# Editing a nanobody against an NttA domain protein

The target, a T2SS substrate NttA domain-containing protein from Gammaproteobacteria: MVKYKNLVLTCLFLTLLTISAAPKGMPKDAWLKSFMPAEVAWHCNDPKSPIKNDFKGSLAECNSKVTQLFVSCTTSVKNVSIPDVLVSRQEAIKYGSIVGECIGAYYFGGDHLKMFNAAQQKT

The starting binder, a 117-residue nanobody numbered sequentially along its chain: QVQLQESGGGLVQPGGSLRLSCAASGFTFSDMYMRWYRQAPGEEREFVAFIYPLSGMTNYADSVKGRFTISRDNGKNTLYLQMNSLKPEDTAVYFCVASDRFSDESWGQGTQVTVSS

Backbone model:
């Protein structure tokens, strides 16, 4: 069973399918372009998402907010350092999780941000 | 495949404490988004607590904030829920839930918690 019942998602899980075992890997920009829609949808639509369970506005407002956080976390946040080429599915999962936790940390702020920053300094 | 087995439930008086454990078997426990849900009879499943795999950041339902603590021990492949100051409305079956971001979630069988005088 590949996905949760009753999900109607156009971008769900496509990032893993598109990061193929290409001989040279996937360039960061291409990966981010494929990954962003899936990541935004997870945060705003998936019932397992902490942001989904907290956000009070419309889906469109959630998508806009999480997209802004995605862009910040993949371009501006010092502790998120994505390699220029992702060479494996394991790398895509690793850096996808770091980006997802960065989004959560900045969305909730306060202690969440402190914990995220501390975890990144230990690696 | 991740397999999850909860334990530590039981009958406890209001104001008491319980510690739930969730033993995981599988190849990627340290990468998993782990959480607790609960379900009272005739009700929908309710989110309780969430712990991020990398940072250990946690989030709680408002109804349990300050009373419940989620934690994980990657060395023992075990997730915990410390429940303090228990109330009758905490009575439910508690489920351990795991997934990475890109796979189907795995659910445990549940452990009953009953808070009653």

The site is mostly helical. On the target, it runs from F35, E39 and W42, past a loop carrying K48 and P50, to helices bearing I93, S97, E101 and H112. The starting nanobody engaged it mainly through CDR2 and CDR3.

All structures and binding effects here were computed, not measured. Each mutant was compared with the working design, meaning the best one up to that point.

## 1. Y52Q

With Y52Q in CDR2, predicted binding dropped. The tyrosine had rested against the target's P50 and E101, and the mutant had no reliable pose. Glutamine probably could not replace the ring's broad surface, so Y52 stayed.

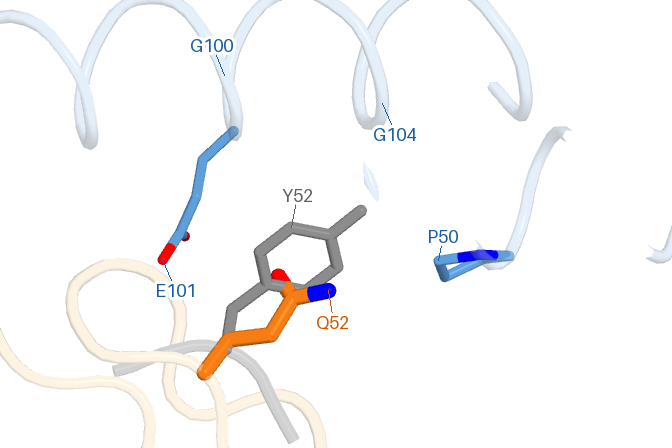
Y52Q near target P50, G100, E101 and G104, with the old side chain gray, the new one orange and target residues blue. The close-ups each come from a single predicted structure, whose polar contacts are dashed; the discussion ignores those that don't recur across predictions.

## 2. L54V, S103G and D104E

Engineered into the working design, L54V in CDR2 with S103G and D104E in CDR3 greatly tightened modelled binding. The pose shifted. Valine kept a backbone hydrogen bond to target E101 but traded leucine's packing against S97, I98 and E101 for A119. The longer E104 reached a salt bridge with target R89, while position 103 still made no steady contact.

Binder D31 and Y33 gained hydrogen bonds to target S97, and Y33 another to E101's backbone, though binder M57, T58 and F102 each gave up a contact. All three edits were carried forward, and the credit cannot be split.

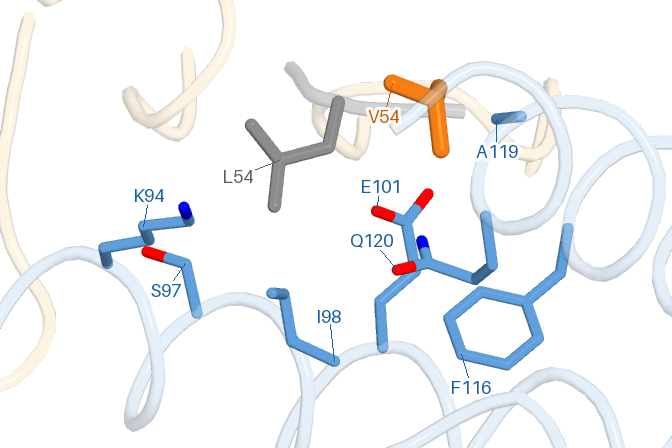
L54V near target S97, I98, E101 and A119.

## 3. Y33F, Y52D and F102Y

The predicted affinity of the mutant with Y33F, Y52D and F102Y sank far below the working design's, and no pose was convincing. In CDR1, Y33F removed the hydroxyl that bonded to the target backbone at S97 and E101. Y52D put an acid beside target E101, and F102Y in CDR3 brought a hydroxyl to the greasy patch of target F35, A92 and I93. Any could have hurt, and none was kept.

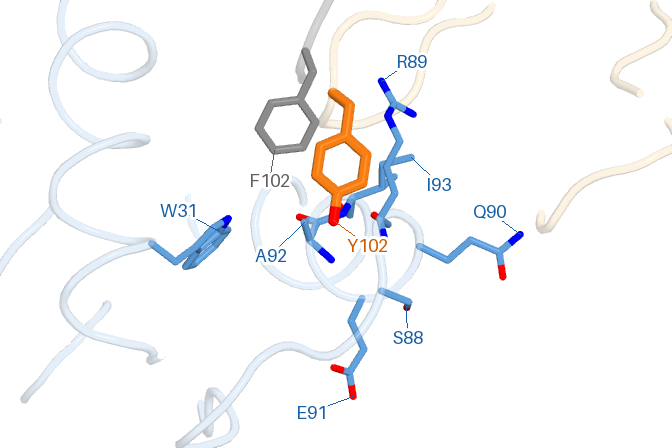
F102Y laid onto the earlier pose, near target W31, A92 and I93.

## 4. S55D and R101P

S55D in CDR2 and R101P in CDR3 sharply weakened computed binding. The serine had hydrogen-bonded to target E101 and H112, and the arginine had paired with target E39 while lying against W42, G96 and S97. The mutant found no dependable pose, perhaps because aspartate repelled E101 or proline forfeited the salt bridge. Both edits were dropped.

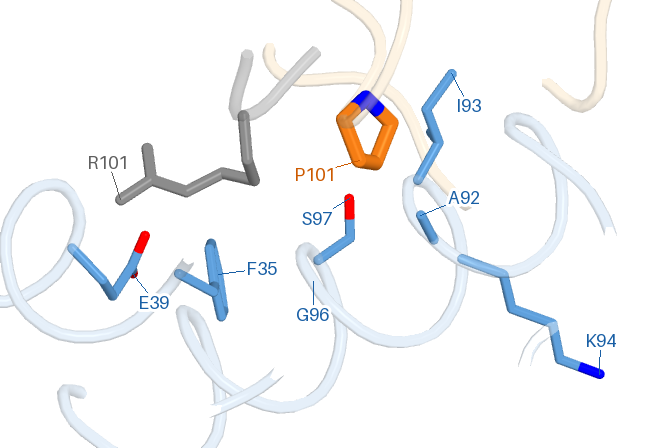
R101P laid onto the earlier pose, near target F35, E39, G96 and S97.

## 5. F50I, S55G and R101K

When F50I, S55G and R101K were introduced, the predicted verdict was severe impairment. F50 in CDR2 lost the ring that had touched target W42 and K48, and S55 lost its hydroxyl. Lysine kept R101's charge but not its flat guanidinium group. With no trustworthy pose, the cause stayed unclear, and the edits were discarded.

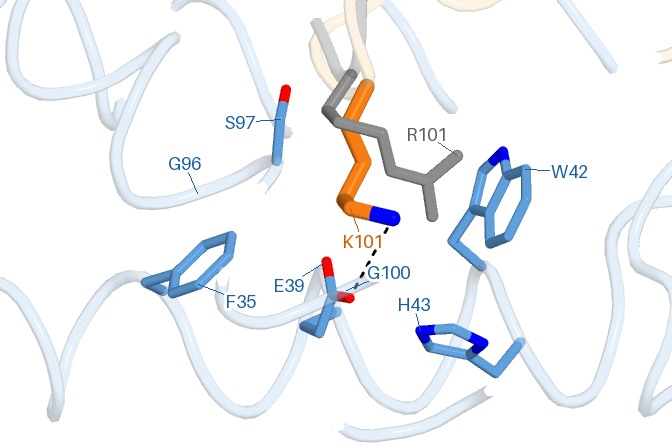
R101K near target F35, E39, W42 and S97.

## 6. P53D

Carrying P53D, the modelled complex appeared far less stable and had no settled pose. This CDR2 proline had leaned on target E101. Aspartate may have both loosened the loop and repelled the glutamate, so P53 remained.

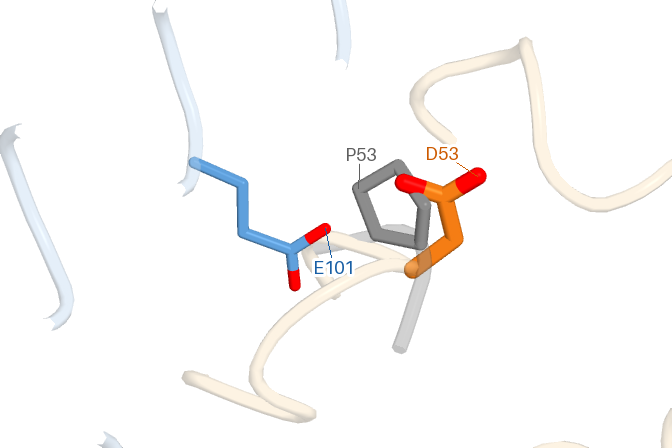
P53D laid onto the earlier pose, beside target E101.

## 7. F27G

Given F27G in CDR1, predicted binding fell steeply, leaving no reliable pose. F27 had no steady target contact, so the interface does not explain this. The ring may support CDR1 from within, and it was retained.

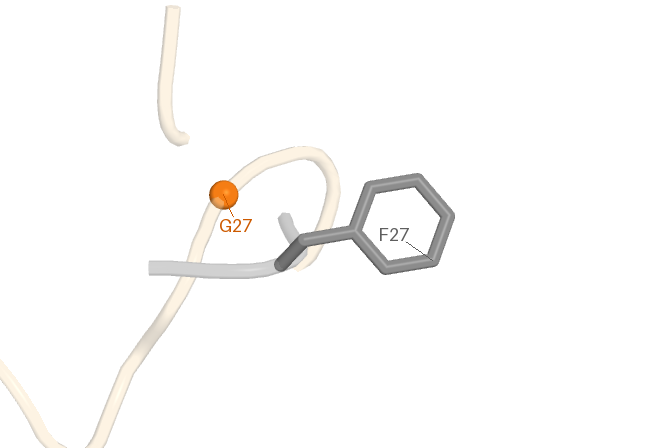
F27G laid onto the earlier pose, with no target residue close enough to draw.

## 8. M32Y

Built into CDR1, M32Y tightened modelled binding and joined the working design. Methionine had made no lasting contact, whereas tyrosine reached target I93, probably covering more of that hydrophobic side chain. Binder V54 also gained packing against target E101.

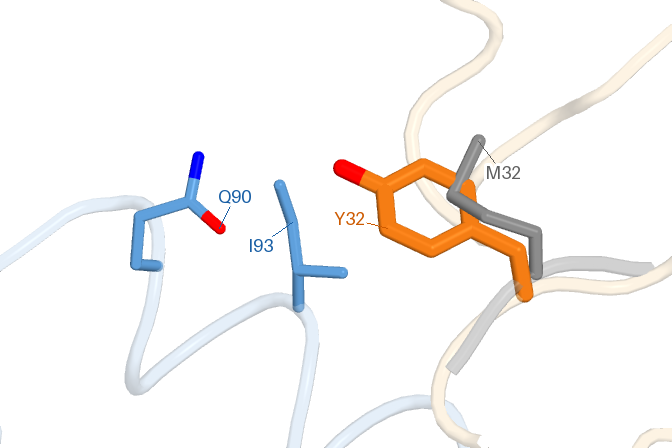
M32Y near target Q90 and I93.

## 9. V54R, M57I and D100G

With V54R and M57I in CDR2 and D100G in CDR3, predicted affinity rose above the working design's. Arginine added a salt bridge to target E101 but let go of F116. Isoleucine kept methionine's contacts with target G104, F108 and H112 and exchanged A105 for P50. Glycine surrendered aspartate's salt bridge to target R89 and its packing against I93, which binder E104 now touched. The gains apparently outweighed the losses, and all three edits went forward.

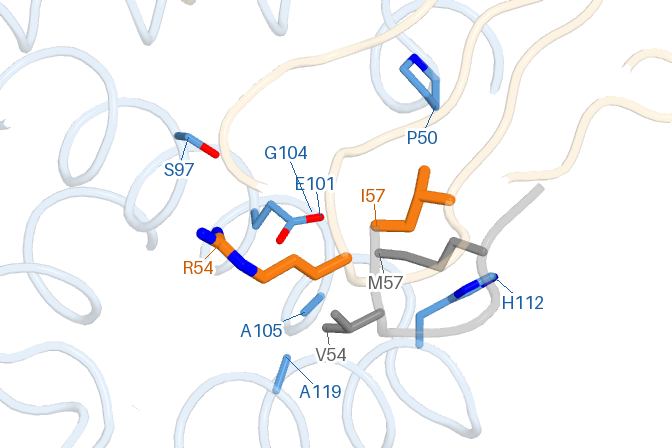
V54R and M57I near target P50, E101, G104, H112 and A119.

## 10. R54N

R54N improved computed binding and was adopted. Asparagine replaced the salt bridge to target E101 with a hydrogen bond, keeping the backbone bond and the contact with A119. Neighboring binder S55 regained packing against E101 that it had lost in the previous mutant. A compact side chain may let this loop sit more snugly.

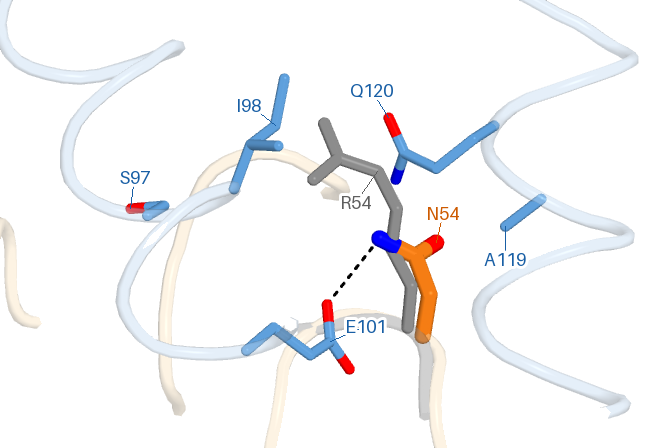
R54N near target S97, E101 and A119.

## 11. S55Y

Once S55Y was introduced, the prediction was for much poorer binding. Serine had nestled against target E101, hydrogen-bonding to it and to H112, and the mutant had no credible pose. Tyrosine was probably too large to put its hydroxyl in the same place, so S55 stayed.

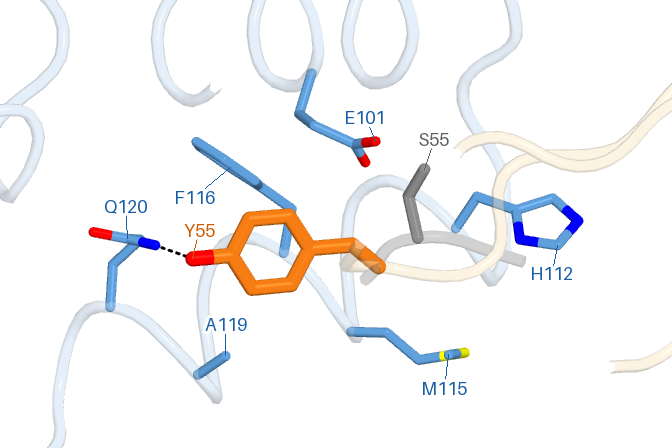
S55Y near target E101, H112, M115 and F116.

## 12. F102W

Carrying F102W, the predicted complex looked much less stable, with no clear pose. Phenylalanine had fitted among target W31, F35, A92 and I93. That hydrophobic pocket may lack room for a second ring, and the edit was set aside.

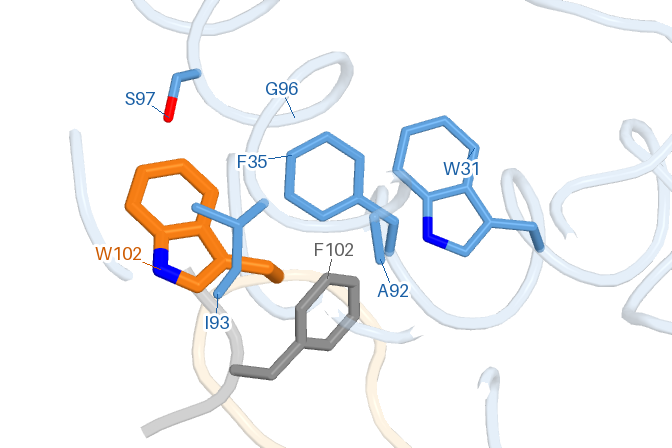
F102W near target W31, F35, A92 and I93.

## 13. Y52V

With Y52V, modelled binding dropped sharply and the pose became uncertain. Valine is hydrophobic but probably too short to span target P50 and E101 as tyrosine had. Y52 was kept.

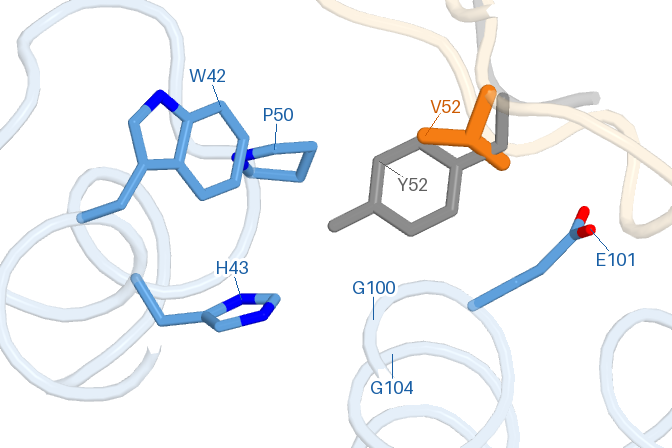
Y52V laid onto the earlier pose, near target P50, G100 and E101.

## 14. Y32A and E104G

Engineered together, Y32A and E104G loosened predicted binding. Trimming these side chains removed their contacts with target I93 and R89, respectively. Binder R101 also came away from target F35 and G96, and binder F102 from W31, suggesting a less snug CDR3. Neither edit was kept.

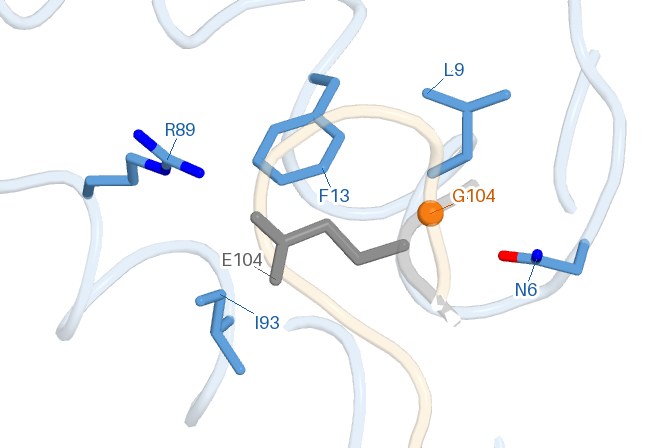
E104G near target F13, R89 and I93.

## 15. P53Q, S55Y and G100P

With P53Q, S55Y and G100P, computed affinity sank far below the working design's, and no pose held up. The first two changed residues lying against target E101, while the third stiffened CDR3 where glycine had only grazed target I93. S55Y had been damaging alone, so this rejected mutant says little about the other two.

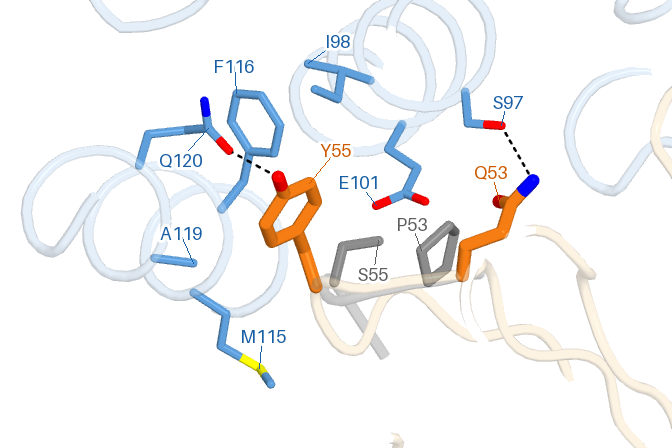
S55Y and P53Q near target S97, E101, F116 and A119.

## 16. S55Y and G56M

S55Y with G56M greatly weakened predicted binding and gave no dependable pose. G56 in CDR2 had just brushed target H112 and M115. Methionine may have added crowding there, but S55Y could account for the result by itself. Both were dropped.

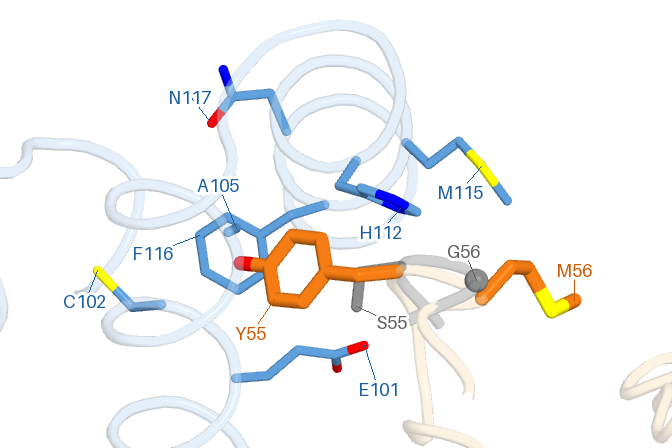
S55Y and G56M laid onto the earlier pose, near target E101, H112 and M115.

## 17. Y52L

When Y52L was introduced, the computed verdict was a large loss, again without a reliable pose, so it was discarded. Leucine, like glutamine and valine, could not stand in for tyrosine against target P50 and E101. This suggests a need for the flat ring, and possibly its hydroxyl.

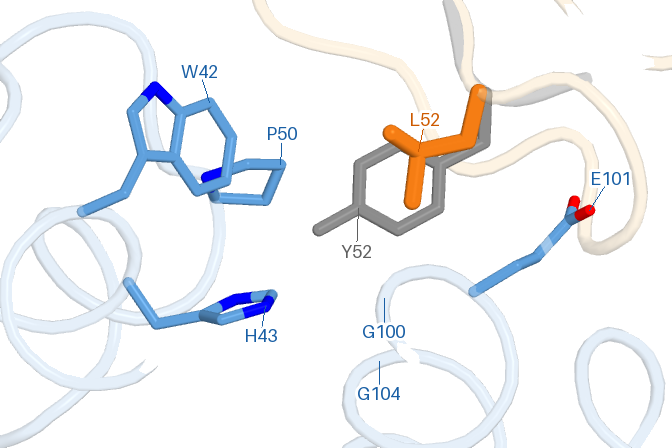
Y52L laid onto the earlier pose, near target P50, G100 and E101.

## 18. N54V and G100D

Carrying N54V and G100D, the modelled complex appeared more stable, and both edits were kept. Valine gave up asparagine's side-chain bond to target E101, retained the backbone bond, and touched F116 as well as A119. Aspartate restored the salt bridge to target R89 and the packing against I93.

The two reversions were not tested separately. They did, however, leave M57I as the only difference from mutant 8, so the net predicted gain since then points to isoleucine.

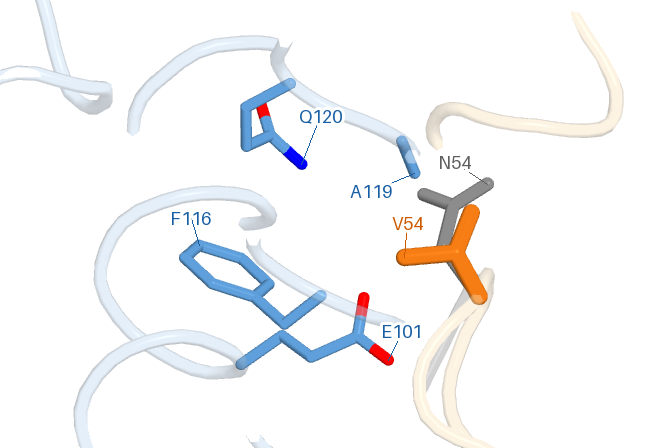
N54V near target E101, F116 and A119.

## What the target wants

The best design overall was mutant 18: QVQLQESGGGLVQPGGSLRLSCAASGFTFSDYYMRWYRQAPGEEREFVAFIYPVSGITNYADSVKGRFTISRDNGKNTLYLQMNSLKPEDTAVYFCVASDRFGEESWGQGTQVTVSS

It carried M32Y, L54V, M57I, S103G and D104E. It was predicted to bind far better than the start, with a confidently modelled interface.

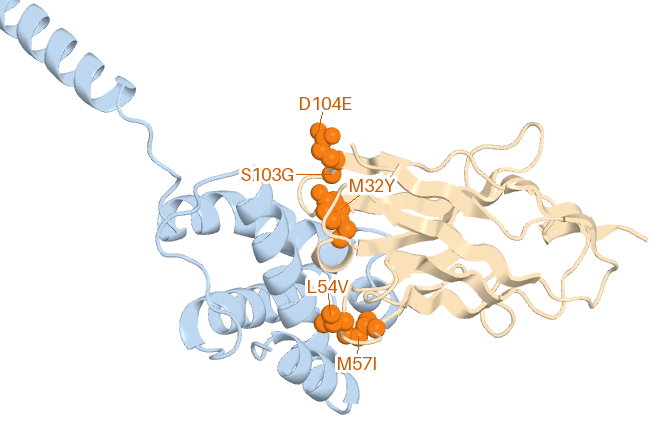
The final complex, with the target pale blue, the binder pale orange and side chains that differ from the start as orange spheres.

The predictions favor a CDR2 fitted closely around target E101: tyrosine at binder position 52, proline at 53, a compact residue such as valine at 54, and a small serine at 55. Isoleucine suits 57, against target P50, G104, F108 and H112.

Near target I93, they favor tyrosine at binder position 32 and phenylalanine at 102. The best design also paired binder D100 with target R89 and binder R101 with target E39, and bonded binder Y33 to the target backbone, though no single edit tested those three.

The predictions argue against non-aromatic residues at 52, an acid at 53, bulk at 55 and a larger ring at 102. They also warn against stripping binder F27, which seemed to matter without any steady contact with the target.